A tyrosine on an exposed strand is the landmark of this site on a bacterial VOC family protein. Around it lie hydrophobic side chains, a few polar ones and a short stretch of helix. The binder is a nanobody. All structures and binding effects described here are computed, and none has been tested at the bench.

Target: MTLKHISAISLFVEDLPASRAFYCAVFGVPVVYEDDNCAVVQFEHLLVNLLKVANAADIVAPGAVAPRDAGSRFQLSIWVADVDAVCAHLRQRGVAFHGPLDRPWGLRTINFVDPAGHSWEVGQQLNGTATAEPVS

Starting nanobody: DVQLVESGGGLVQPGGSLRLSCAASGFVISILDMGWFRQAPGKEREFIGSINIVIGETFYAVSEKGRFTISRDNSKNTLYLQMNSLRPEDTAVYYCAALNPFYSGNTSYWGQGTLVTVSS

The predicted pose of the binder on its target:
């Protein structure tokens, strides 16, 4: 038995059609299951379960489902070869984002939120090693 | 919408074999738990076996172990039940089922069934 592979992340949403459309359009991921209460999309190594918040209470027990305005407790990140291409992709689709920003630890990142307010980061490693100074 | 359509039922002699198919649409077959059930006339619906999405293993009712094999073909989005050494008591309507594991309001999806008759 191993507990080293995350199979799925459930994200609680208020507007399922809007969230489904966003994930398909922005990430290009296929819907692999859907009904009136959830849409499940397939990322390369895990599923994202977009679940209507009304169905979330039993999922999180003994914890509680946070209100929409509780702020972020987690962020999802994708590493890419070219974050500036992602910026163009998001602009074409009308998706607001912060950045790009070159971080002190060597990533060029952008941040955005999905329709339900979940935080996403997309990052590009600028070099093979951190702190390399450019030659001028 | 999720749909399940069974086929491959029919008349077969005792000792014979039959392969049932369950064509799935509205979902990718590998992401739901799926199984086979049967219902003989005047009896309750009986579990035959299932395939679990997490580990990909098949699980069979003890009485059916060794005669029946569940498999799936992801390229055809189809679940199969291979039945060997058939007996008259295997006569039943056979149902394919899928179970939604993504929230607590258990939605079970069922096909319409395919009739298997085992008689000489």
């Amino acid at each position: 038995m191993t507990l080293k592979h995350i199979s799925a992340i459930s994200l609680f949403v208020e507007d399922l059609p809007a969230s489904r459309a966003f994930y398909c359009a922005v990430f290009g991921v296929p819907v692999v299951y859907e009904d009136d209460n959830c849409a499940v999309v397939q990322f390369e190594h895990l599923l994202v379960n977009l679940l209507k918040v009304a169905n979330a209470a039993d999922i999180v027990a003994p914890g509680a489902v946070a209100p929409r305005d509780a702020g972020s407790r987690f962020q999802l990140s994708i590493w890419v070869a070219d974050v500036d291409a992602v910026c163009a992709h998001l602009r074409q689709r009308g998706v607001a984002f912060h950045g790009p920003l070159d971080r002190p630890w060597g990533l060029r990142t952008i941040n955005f939120v999905d329709p339900a307010g979940h935080s996403w980061e997309v990052g590009q490693q600028l070099n093979g090693t951190a702190t390399a100074e450019p030659v001028s | 919408d999720v749909q399940l359509v069974e086929s491959g039922g029919g008349l077969v002699q005792p000792g014979g074999s039959l392969r049932l198919s369950c064509a799935a649409s509205g979902f990718v077959i590998s992401i739901l738990d799926m199984g086979w059930f049967r219902q003989a006339p005047g009896k309750e619906r009986e579990f035959i076996g299932s395939i679990n999405i997490v580990i990909g293993e098949t699980f069979y009712a003890v009485s059916e172990k060794g005669r029946f094999t569940i498999s799936r073909d992801n390229s055809k989005n189809t679940l199969y039940l291979q039945m060997n050494s058939l007996r008259p008591e295997d006569t039943a309507v056979y149902y394919c089922a899928a179970l939604n594991p993504f929230y607590s309001g258990n939605t079970s999806y069922w096909g319409q069934g395919t009739l298997v008759t085992v008689s000489s």

Numbering runs sequentially along each chain, not by an antibody scheme. The nanobody's CDR1 and CDR3 loops meet around that tyrosine, target Y33. Each mutant is compared with the parent, meaning the best design so far.

Suppose someone swaps in S104N, in CDR3. Would that be an upgrade for binding?

Prediction: No, more of a wash. Asparagine rests against target D58 just as serine does, so one small polar residue stands in for another. The parent keeps serine.

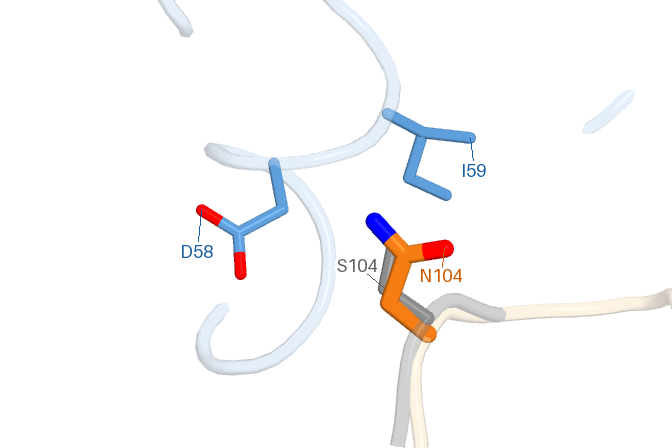
S104N beside target D58 and I59, with the old side chain in gray, the new one in orange and target residues in blue. In every panel, a dashed line is a polar contact in that particular model; the text goes by what most predictions agree on, which may be fewer bonds.

Would ordering Y109V, further along CDR3, give me a better binder?

Prediction: No, a worse binder. Binder Y109 lies against target Y33 and hydrogen-bonds to both it and target D35. Valine has neither ring nor hydroxyl, and the mutant cannot be placed reliably on the target.

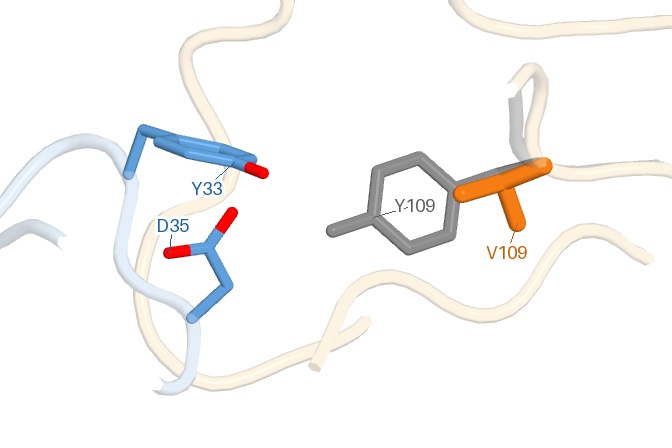
Y109V laid onto the parent's pose, with target Y33 and D35.

Is the S104P version a better binder than the parent?

Prediction: Yes, it's the better binder, and proline is carried forward. It keeps the contact with target D58 and adds I59 on the same helix. Its nonpolar ring probably suits that isoleucine better than serine or asparagine does, and may also stiffen the loop.

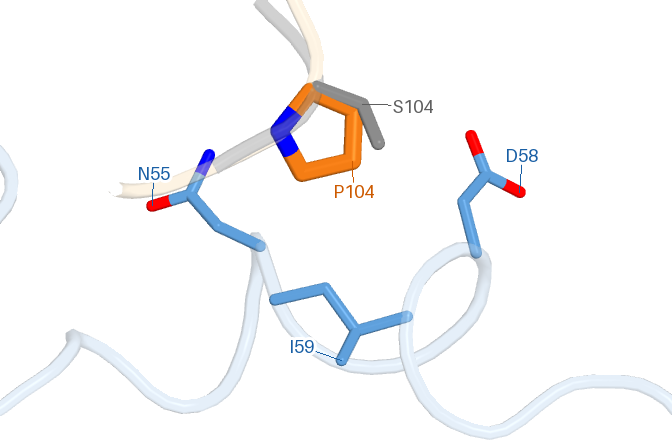
S104P with target N55, D58 and I59.

Suppose we make I31V, in CDR1. Is that an upgrade?

Prediction: Yes, an upgrade, and it joins the parent. Isoleucine touches target V32 and Y33, whereas valine touches V32 and L47. The shorter side chain may settle more comfortably into this hydrophobic patch.

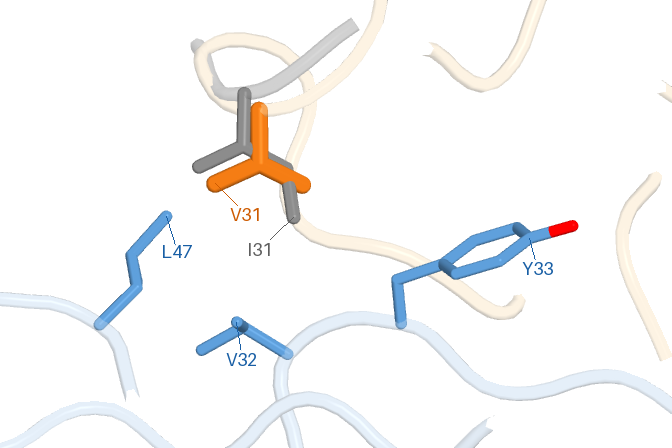
I31V with target V32, Y33 and L47.

Would ordering V31Q+L32F+Y109K get me a better binder?

Prediction: No, a far worse one. In the parent, V31 meets target V32 and L47, while binder L32 and Y109 both lean on target Y33, with Y109 also hydrogen-bonding to it. The mutant has no dependable placement, and the blame cannot be divided among its substitutions.

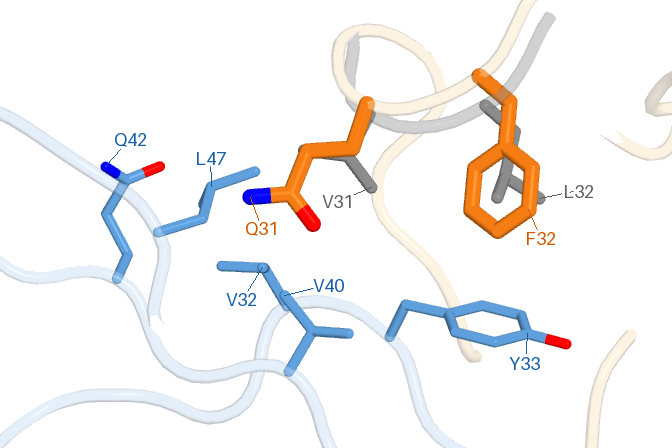
V31Q and L32F laid onto the parent's pose, with target V32, Y33, V40, Q42 and L47.

Is the Y109R version a better binder than the parent?

Prediction: No, it's a much poorer binder. Tyrosine's packing and hydrogen bond with target Y33 give way to an uncertain binding arrangement. Arginine might seem a good partner for nearby target D35, but a flexible, charged chain apparently cannot replace the ring.

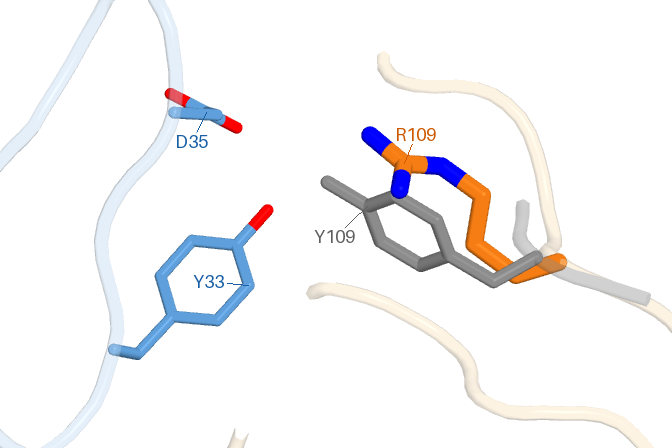
Y109R with target Y33 and D35.

Suppose someone swaps in L99K, near the start of CDR3. Would that be an upgrade?

Prediction: Yes, an upgrade, so lysine stays. Neither residue makes lasting contact with the target, and the contacts do not explain the gain.

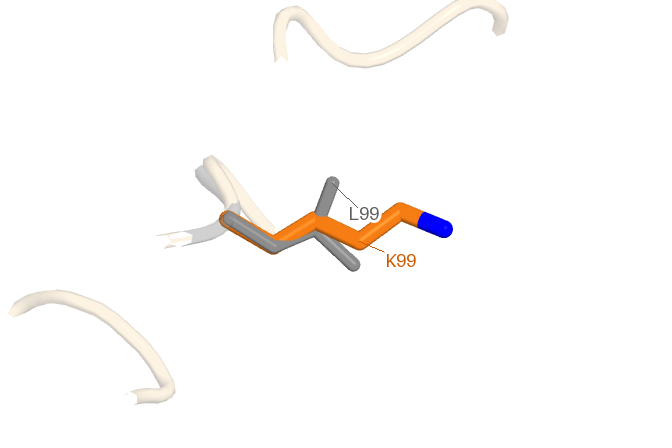
L99K, with no target residue near enough to draw.

Would N106G, also in CDR3, give me a better binder than I have now?

Prediction: No, an equivalent binder. Neither asparagine nor glycine engages the target consistently, which fits the lack of effect. The parent is unchanged.

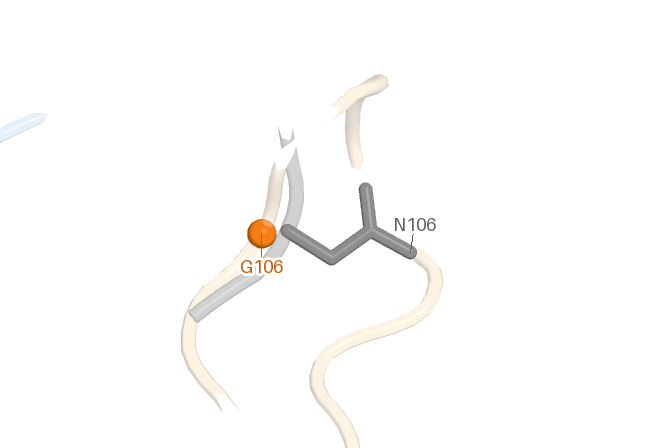
N106G, with no target residue in drawing range.

Does the Y109W version bind better than the parent?

Prediction: No, it's a far poorer binder. Tryptophan still lies against target Y33 but loses the hydrogen bond, and binder V2 and F27 lose touch with Y33 as well. The larger ring may disturb its neighbors, so being aromatic does not seem to be enough.

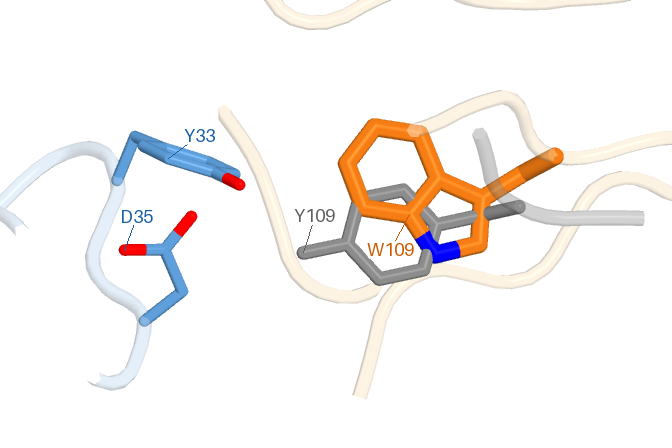
Y109W with target Y33 and D35.

Suppose we put L32N into CDR1. Is that an upgrade?

Prediction: No, a steep downgrade. Leucine offers target Y33 a nonpolar surface, and with asparagine the modeled complex becomes unreliable. A polar amide is probably a poor replacement against that ring.

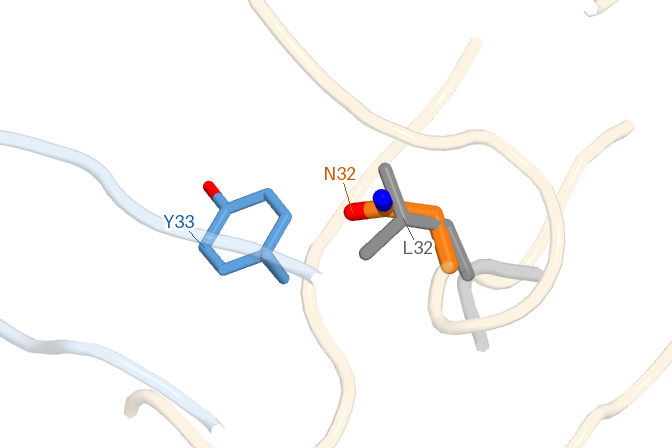
L32N with target Y33.

Would ordering L32I+Y103L+T107K give me a better binder?

Prediction: No, a much worse binder. The parent's L32 touches target Y33, and its T107 grazes target D35. Its Y103 hydrogen-bonds to target D35 and N37 while nestling against C38, L51 and N55. The mutant finds no convincing position. Leucine's side chain cannot make those hydrogen bonds, though this mutant does not isolate that loss.

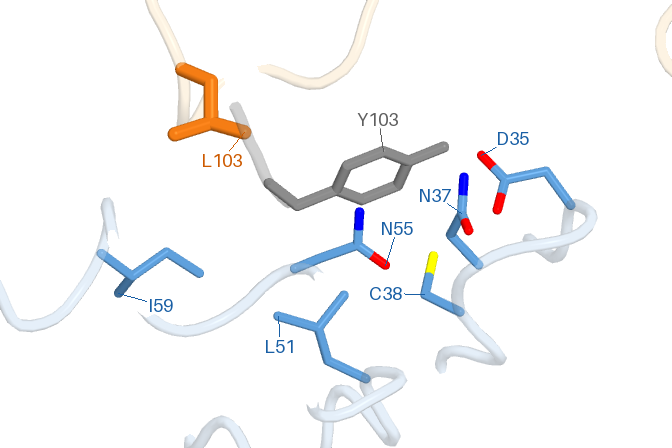
Y103L laid onto the parent's pose, with target D35, N37, C38, L51, N55 and I59.

Is the L32Y version a better binder than the parent?

Prediction: No, it's far poorer. Leucine's contact with target Y33 again gives way to an ill-defined complex. Since both the small, polar asparagine and the bulky tyrosine do badly, this position probably needs leucine's size as well as its hydrophobicity.

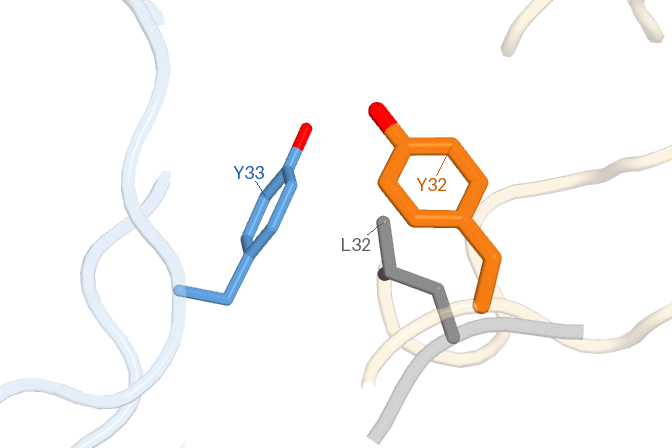
L32Y with target Y33.

Suppose someone swaps in I53A+N106G+T107K, spanning CDR2 and CDR3. Would that be an upgrade?

Prediction: Yes, an upgrade, and all three are carried forward. Binder positions 53 and 106 have no persistent target contact before or after. Lysine gives up threonine's faint touch on target D35, and framework residue V2 leaves target Y33. These contacts do not account for the gain. N106G alone is neutral, which hints at the other substitutions or the combination.

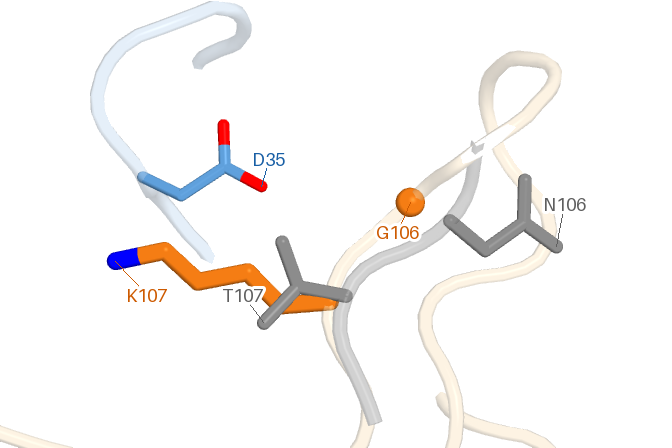
T107K and N106G with target D35.

Would ordering V54I, in CDR2, get me a better binder?

Prediction: No, an equivalent one. Valine only brushes target S7, and isoleucine brushes S7 and L47. Such glancing contacts seem too light to matter, and valine stays.

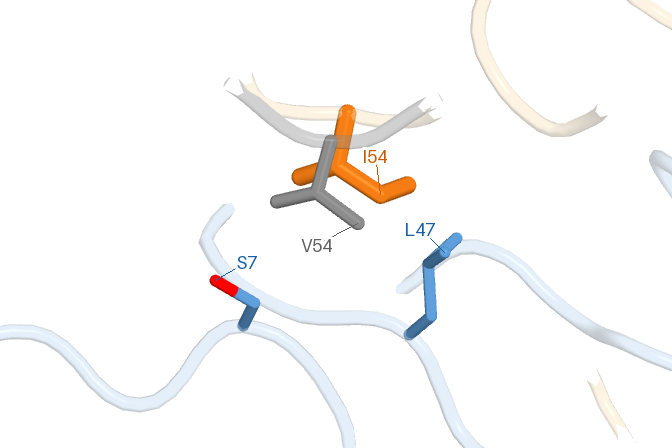
V54I with target S7 and L47.

Is the Y103Q version a better binder than the parent?

Prediction: No, it's a poorer binder. Glutamine keeps only the contact with target L51, giving up the hydrogen bonds to D35 and N37 and the packing there and on C38 and N55. Target Y33 regains binder V2 but loses a hydrogen bond from binder N100 and its contact with binder F102. The ring at 103 may therefore help brace the rest of CDR3.

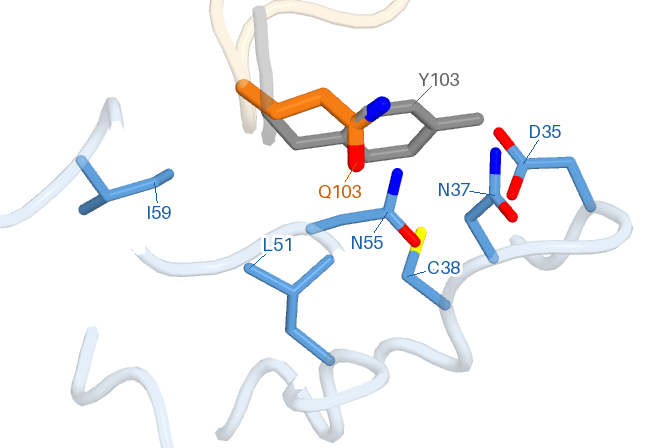
Y103Q with target D35, N37, C38, L51, N55 and I59.

Suppose we make F27H+V28I+F102L. Is that an upgrade?

Prediction: No, a large downgrade. In CDR1, histidine still meets target Y33, and isoleucine keeps the packing and backbone hydrogen bond with target V32. CDR3 changes more: F102 spans target Y33, V40, L47 and N49, with a backbone hydrogen bond to N49, whereas leucine merely rests against N49. Binder N100 also loses its hydrogen bond to target Y33, although binder V31 gains a contact there. F102L is the likeliest cause, but it is not tested alone.

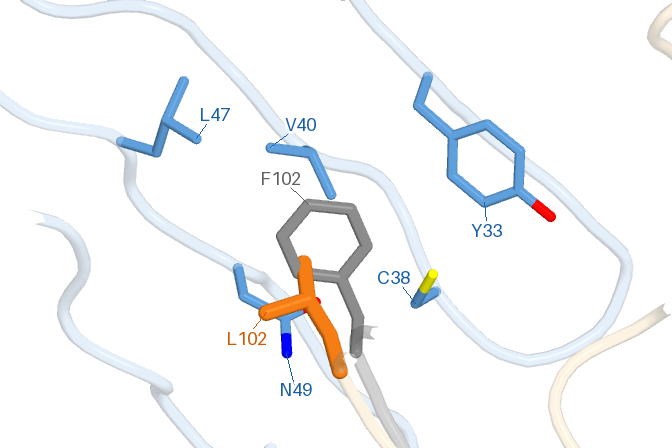
F102L with target Y33, C38, V40, L47 and N49.

The best design overall is I31V+I53A+L99K+S104P+N106G+T107K. It is predicted to bind far better than the starting nanobody, and its interface is modeled with confidence.

Final nanobody: DVQLVESGGGLVQPGGSLRLSCAASGFVISVLDMGWFRQAPGKEREFIGSINAVIGETFYAVSEKGRFTISRDNSKNTLYLQMNSLRPEDTAVYYCAAKNPFYPGGKSYWGQGTLVTVSS

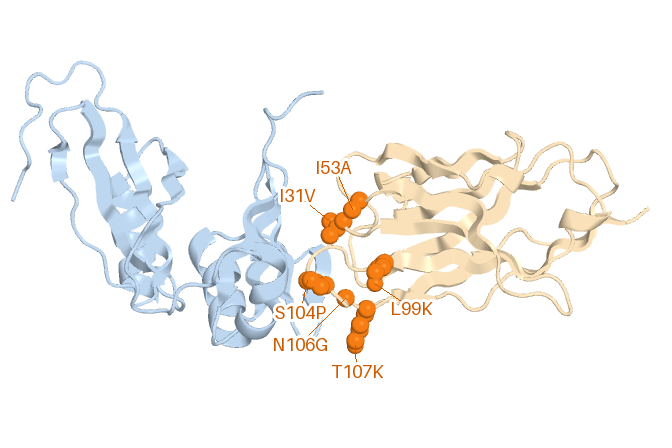
The final complex, with the target in pale blue, the binder in pale orange and side chains that differ from the start as orange spheres.

The predictions favor a binder that surrounds target Y33, here with F27, L32, N100, F102 and Y109. Leucine is preferred at 32, and tyrosine at 109, where it supplies both packing and a hydrogen bond. Binder V28 pairs backbone to backbone with target V32, and valine suits nearby binder position 31 better than isoleucine does.

In CDR3, the favored residues are tyrosine at 103, hydrogen-bonding to target D35 and N37, proline at 104 against the target helix, and probably phenylalanine at 102 over target V40 and L47. Substitutions away from the interface can also help, for reasons the contacts leave open. The models argue against polar or bulky residues at binder position 32, against giving up the rings at 102 and 103, and against replacing Y109, even with tryptophan.